Interface substitutions in a minibinder against MraZ

Target, the transcriptional regulator MraZ from a Clostridiales bacterium: MADLELTNGMQDAAAPVMPDMTGLSDEDRALIEKYSHTFTGTFAHTLDSKGRMVIPLAFRDMLGKTFTVAPEFDFKSIAVYPELAYVHMRESHDKALQETGNPERKKYLQWLDAYTFRAQECDGQGRVLLPARLRQIILGEDKDVDIMGAGDHLRIAVRVKCEDQLMDFIANIDSVLANM

Starting design, a helical minibinder of 94 residues: NKKKKKKLKKLLKKLIKVLKKILKKVKQGKTDYGEVFQEIADLSEKIMKADDDDEIDDLNADIQDLQDAIQQRNPAAIIALAKRTIKLAKKIAQ

The target site spanned strand residues F43, H45, T46, R52, V54 and R127, loop residues including D48, S49, K50 and Q125, and helical residues including M10, A13, A14, L57 and R60. The binder laid its aspartate-rich helix 3 across the strands and loops, while helix 4 sat near target M10. All structures and binding outcomes here came from computational prediction, not measurement. Every substitution was in the binder, and each step was compared with the working design, the best so far.

1. D57→H + D68→Y + Q72→L. D57 had formed salt bridges with target K50 and R52 and hydrogen-bonded to S49, but lay near the like-charged D48. D68 had packed on target F43 and H45, hydrogen-bonding to the latter, and Q72 had rested on F43. Predicted binding was sharply reduced, and the step was discarded. No reliable pose emerged, so the responsible substitution could not be identified.

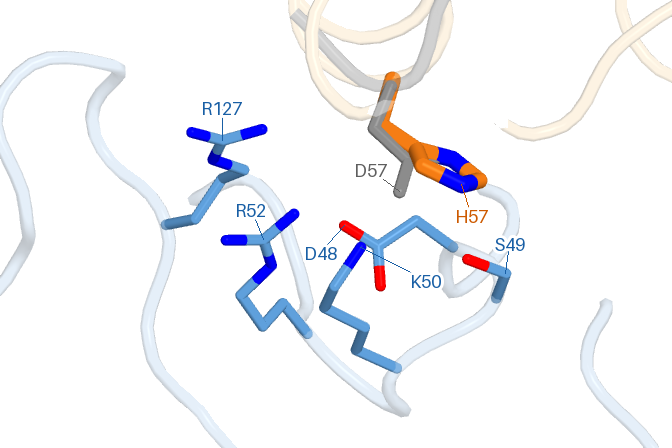
D57→H overlaid on the earlier pose near target D48, K50 and R52, with the old side chain gray, the new one orange and target residues blue. The close-ups each come from a single predicted structure, whose polar contacts are dashed; the text follows the consensus of the predictions, so the two can differ.

2. D57→K + D65→S + A77→Q. Alongside D57 and its salt bridges, D65 had paired with target R60 and packed on target L57, while A77 had touched target A14. The variant badly underperformed in silico and was dropped. Its placement was uncertain, though lysine facing target K50 and R52 would plausibly be repelled.

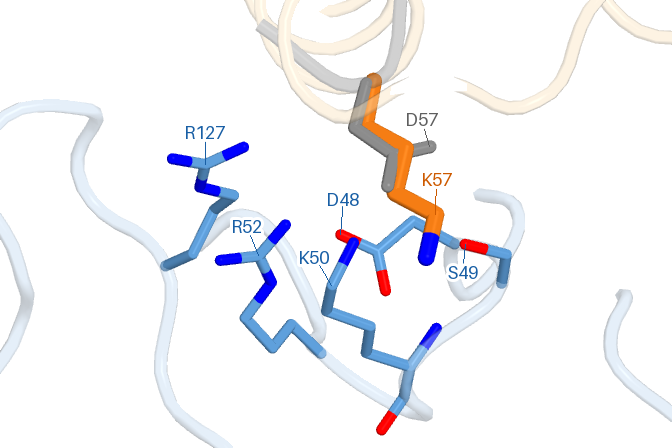
D57→K overlaid on the earlier pose beside target D48, K50 and R52.

3. D54→N + D68→S. D54 had made a salt bridge with target K50, and D68 had lain against target F43 and H45. Predicted binding was much weaker, so neither was kept. The complex was poorly defined; asparagine gave up the charge pairing and serine may have been too short for target H45, but these effects were not separable.

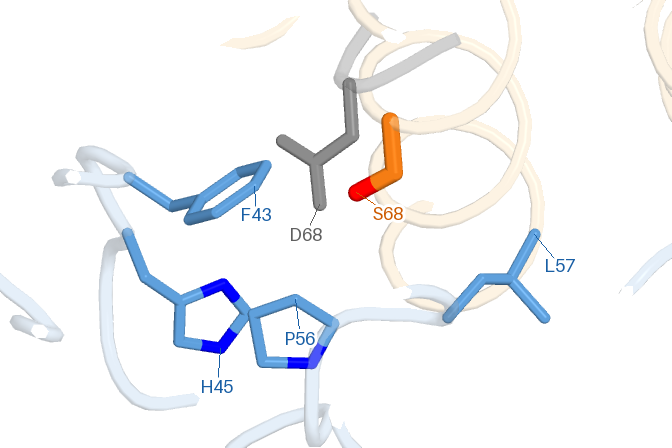
D68→S with target F43, H45 and P56.

4. D52→N + Q64→L. Loop residue D52 had only grazed target S49. Q64 had packed on target H45 and hydrogen-bonded to the backbone of T46. The pair ranked lower and was set aside. N52 still grazed target S49, while L64 packed on target H45 and V54 without the hydrogen bond. Leucine may have been a poor match for this partly polar strand edge.

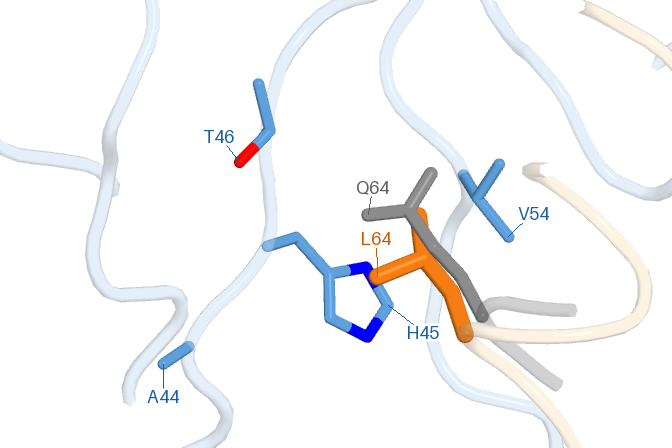
Q64→L near target H45, T46 and V54.

5. A61→I + Q64→I + A80→Q. A61 had sat lightly against target V54, Q125 and R127, Q64 had engaged target H45 and T46, and A80 had packed on target M10. The combination was predicted to weaken binding greatly and was rejected. No dependable pose resulted, although larger side chains in place of the alanines could have crowded the interface.

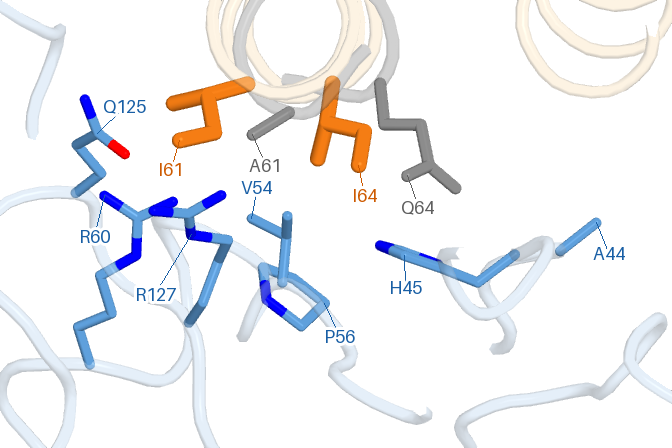
Q64→I and A61→I among target H45, V54, Q125 and R127.

6. D65→Y + D68→P. D65 had contacted target L57 and R60, and D68 target F43 and H45. Predicted binding fell steeply, leaving the working design as it was. The variant had no convincing placement. Proline lacks the backbone NH that a helix needs and may have distorted helix 3, apart from any effect of the bulky tyrosine.

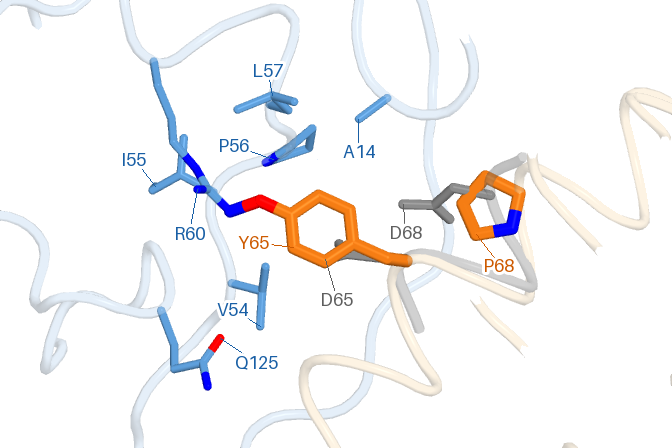
D65→Y and D68→P near target V54, P56, L57 and R60.

7. D57→N + D58→S + D62→E + R84→K. D57 had paired with target K50 and R52. D58 had a salt bridge to target R127 and a backbone hydrogen bond with Q125, which D62 only brushed. R84 had packed on target M10 and hydrogen-bonded to Q125. This set ranked far lower and was not retained. The pose was unresolved; removing neighboring acids opposite a basic patch, with little packing in return, was one possible cause.

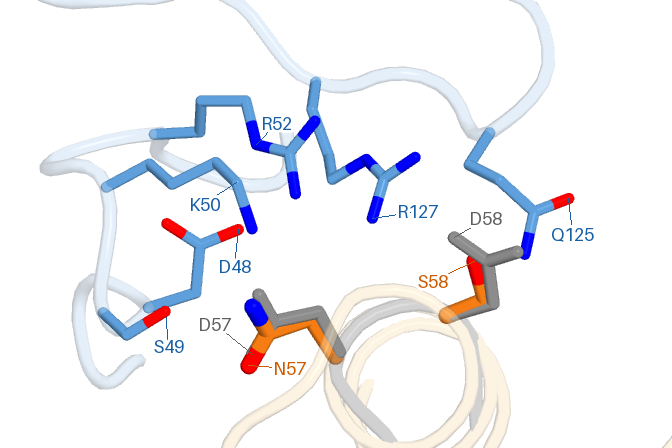
D57→N and D58→S overlaid on the earlier pose near target K50, R52, Q125 and R127.

8. D58→E + N60→E + R84→L. D58 had engaged target Q125 and R127, N60 had scarcely reached target T46, and R84 had contacted target M10 and Q125. Predicted binding was greatly reduced, and the step was abandoned. With no trustworthy pose, the cause stayed open. Glutamate preserved the charge at 58, but its extra length may have spoiled the fit.

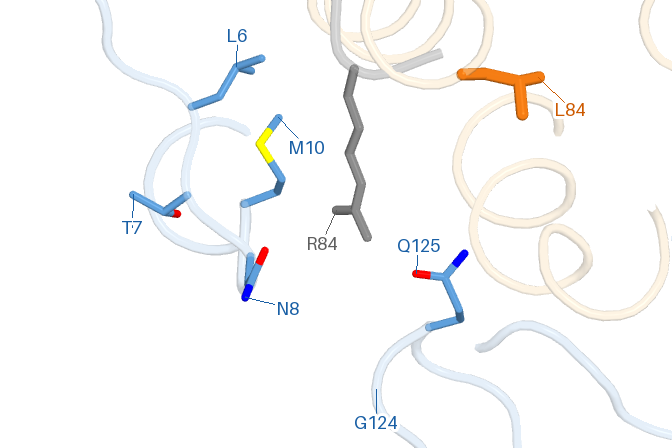
R84→L overlaid on the earlier pose beside target T7, M10 and Q125.

9. D62→S + D68→G + A80→N + R84→E. D62 had brushed target Q125, D68 had met target F43 and H45, and both A80 and R84 had packed on target M10. The variant underperformed severely in silico and was discarded. It found no clear position on the target. Glycine removed the side chain at 68 and tends to destabilize helices, though the other substitutions could also have mattered.

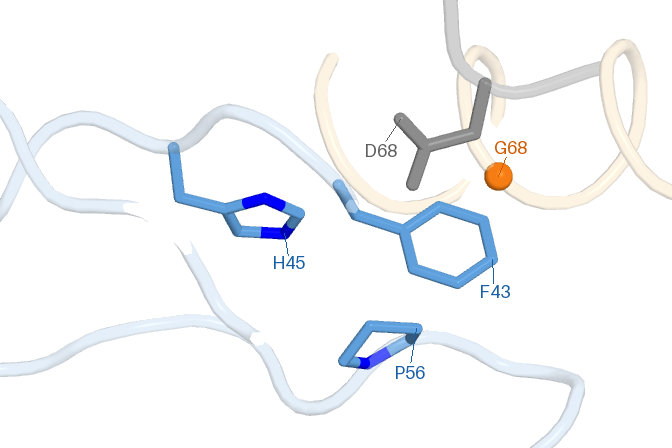
D68→G opposite target F43, H45 and P56.

10. D65→L + A76→K. D65 had packed on target L57 and formed a salt bridge with R60; A76 had no steady contact. Predicted binding improved, and this became the working design. L65 packed on target V54, as binder A61 and Q64 now did, while binder L81 lost contact with target L57. K76 only skimmed target A13. The likelier contributor was leucine, whose nonpolar packing may have outweighed the lost salt bridge.

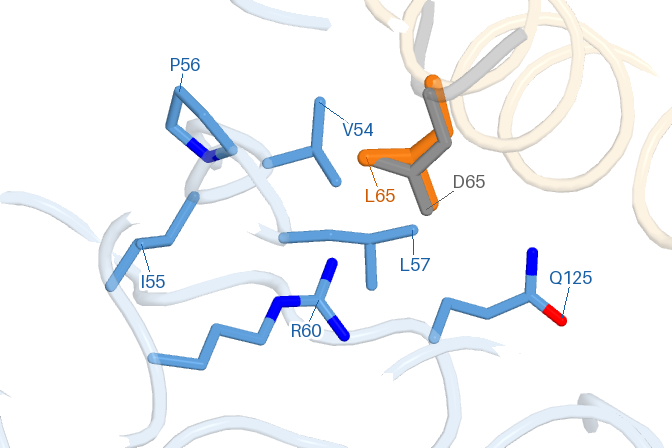
D65→L among target V54, L57 and R60.

11. D57→G + Q72→K + L81→E. D57 had contacted the target stretch from D48 to R52, Q72 had rested on target F43, and L81 on target M10. Predicted binding was far weaker, so the step 10 design stayed. No pose was well supported. Glycine offered no replacement contacts, and glutamate put a charge against methionine; either could have been costly.

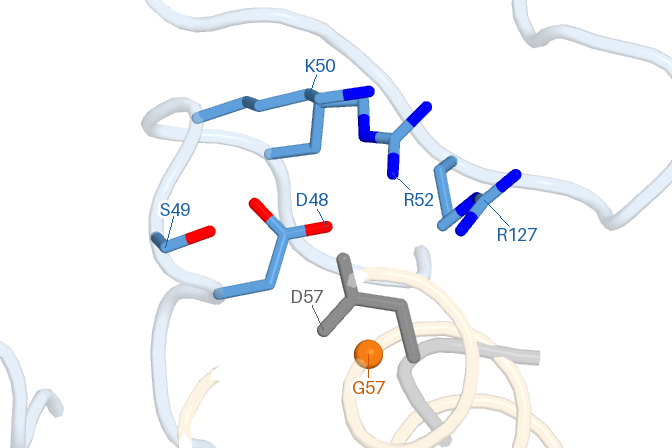
D57→G beside target D48, S49, K50 and R52.

12. K25→M + A50→V + D57→L. Binder K25 and A50 had no steady target contact. D57 had held its salt bridges to target K50 and R52 and its hydrogen bond to S49, close to the acidic D48. The variant outperformed the working design in silico and replaced it. L57 packed on target D48 and K50 and made a backbone hydrogen bond with R127. Binder L81 regained target L57, while binder A61 and Q64 lost their packing on V54. Leucine plausibly relieved charge repulsion while supplying nonpolar packing that the earlier replacements could not. M25 and V50 stayed off the interface, but indirect effects remained possible.

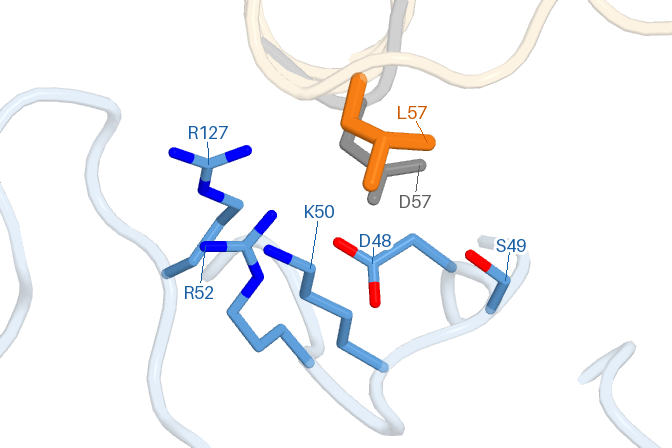
D57→L with target D48, K50, R52 and R127.

13. L65→A + D68→S + A77→I. L65 had packed on target V54, D68 had hydrogen-bonded to target H45, and A77 had lightly touched target A13 and A14. The step was predicted to weaken binding substantially and was dropped. A65 barely reached target V54, and S68 packed on target F43 and P56 but lost H45. I77 met target A13, while binder L57 lost its backbone bond with target R127. Shortening side chains along helix 3 probably cost more than the new contacts returned.

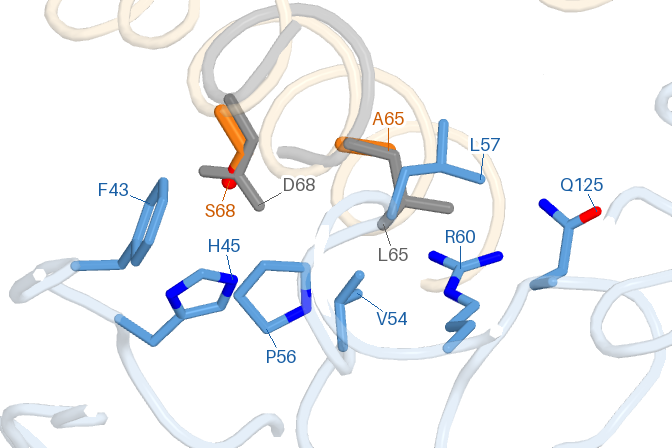
D68→S and L65→A near target F43, H45, V54 and P56.

14. Q64→M + A77→V. Q64 had hydrogen-bonded to the backbone of target T46, and A77 had skimmed target A13 and A14. Predicted binding was essentially unchanged, and the step 12 design remained. M64 packed on target H45, T46 and V54, and V77 on target A13 and A14, with smaller gains and losses elsewhere. The added packing may have offset the missing hydrogen bond.

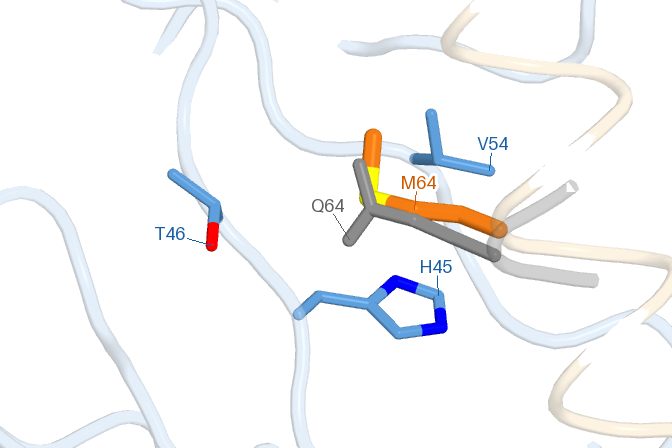
Q64→M against target H45, T46 and V54.

15. D52→W + A61→L. D52 had grazed target S49, and A61 had packed on target R127. The pair ranked much lower and was rejected. W52 made no steady contact. L61 reached target R52, M53, V54 and R127, but binder L57 lost its backbone bond with R127, and binder D58 and D62 lost contacts with target Q125. The larger residue at 61 seemed to disturb its neighbors, consistent with step 5.

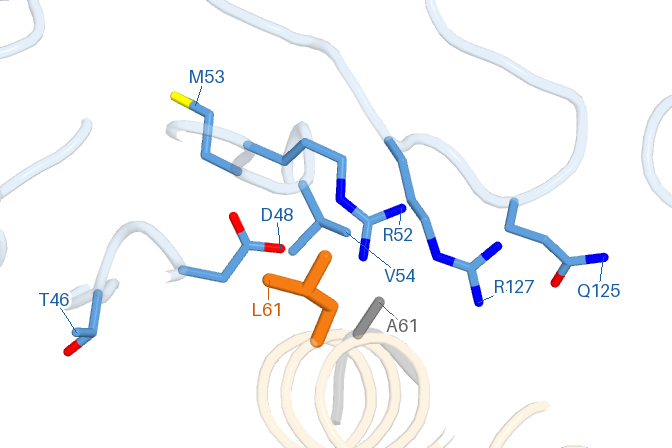
A61→L among target R52, M53, V54 and R127.

16. K20→R + F37→H + N60→Y + R84→K. The first three positions had no steady target contact, and R84 now only brushed target M10, G124 and Q125. Predicted binding was stronger, and all four were carried forward. Y60 packed on target T46 and D48, and K84 on target M10. Binder D52 gained a hydrogen bond to target S49, and binder A61 and Q64 returned to V54. R20 and H37 remained off the interface. The tyrosine ring plausibly extended the contact surface, although no substitution was tested alone.

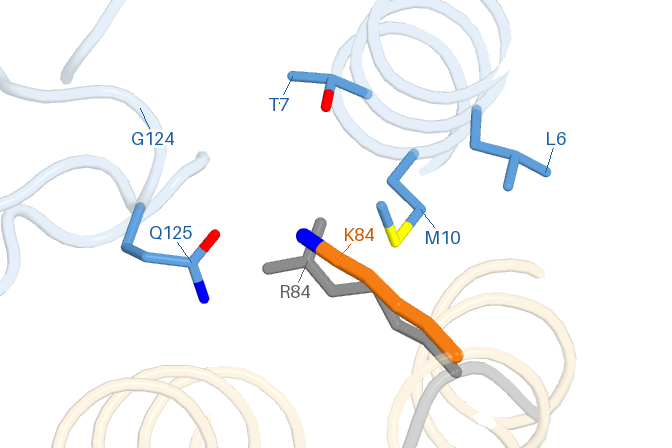
R84→K beside target T7, M10 and Q125.

17. Q64→L + K87→E. Q64 had packed on target H45 and V54 and hydrogen-bonded to the T46 backbone; K87 had no steady contact. Predicted binding was markedly reduced, and the step was discarded. L64 kept the packing without the hydrogen bond, binder A61 left target V54, and binder L81 left target L57. As in step 4, branched leucine may have compensated less well than flexible methionine. E87 made no steady contact, but an indirect effect of the charge reversal was not excluded.

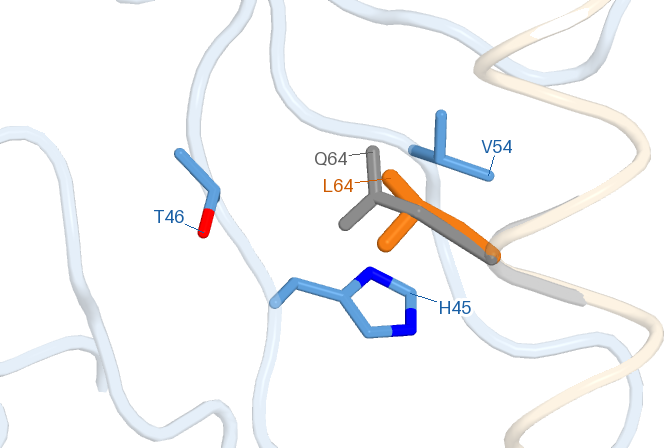
Q64→L next to target H45, T46 and V54.

The best design came from step 16 and combined the substitutions of steps 10, 12 and 16. It had a confidently modelled interface, and its predicted binding was far stronger than at the start.

Final design: NKKKKKKLKKLLKKLIKVLRKILKMVKQGKTDYGEVHQEIADLSEKIMKVDDDDEILDLYADIQLLQDAIQQRNPKAIIALAKKTIKLAKKIAQ

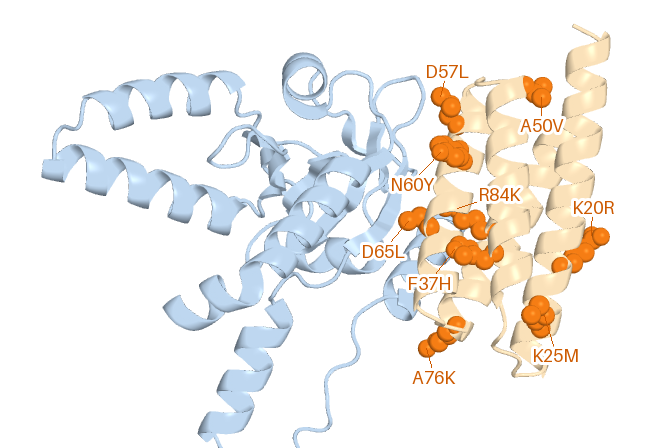
The final complex, with the target pale blue, the binder pale orange and side chains differing from the start as orange spheres.

The predictions favored a helix 3 that mixed nonpolar packing with selected polar contacts. Binder position 57 suited leucine against target D48 and K50, position 60 tyrosine over target T46 and D48, and position 65 leucine against target V54 and L57. The best design retained aspartate at 54, 58 and 68, facing target K50, R127 and H45 respectively. Position 61 favored a small residue, and 64 a glutamine reaching the target T46 backbone, with methionine apparently tolerated. Binder Q72 covered target F43, while A80, L81 and K84 packed on target M10.

The predictions argued against bulk at 61, branched aliphatic residues at 64, small or basic residues at 57, replacing D58 or D68, and acidic residues facing target M10. Because substitutions always came in groups, each preference remained an inference.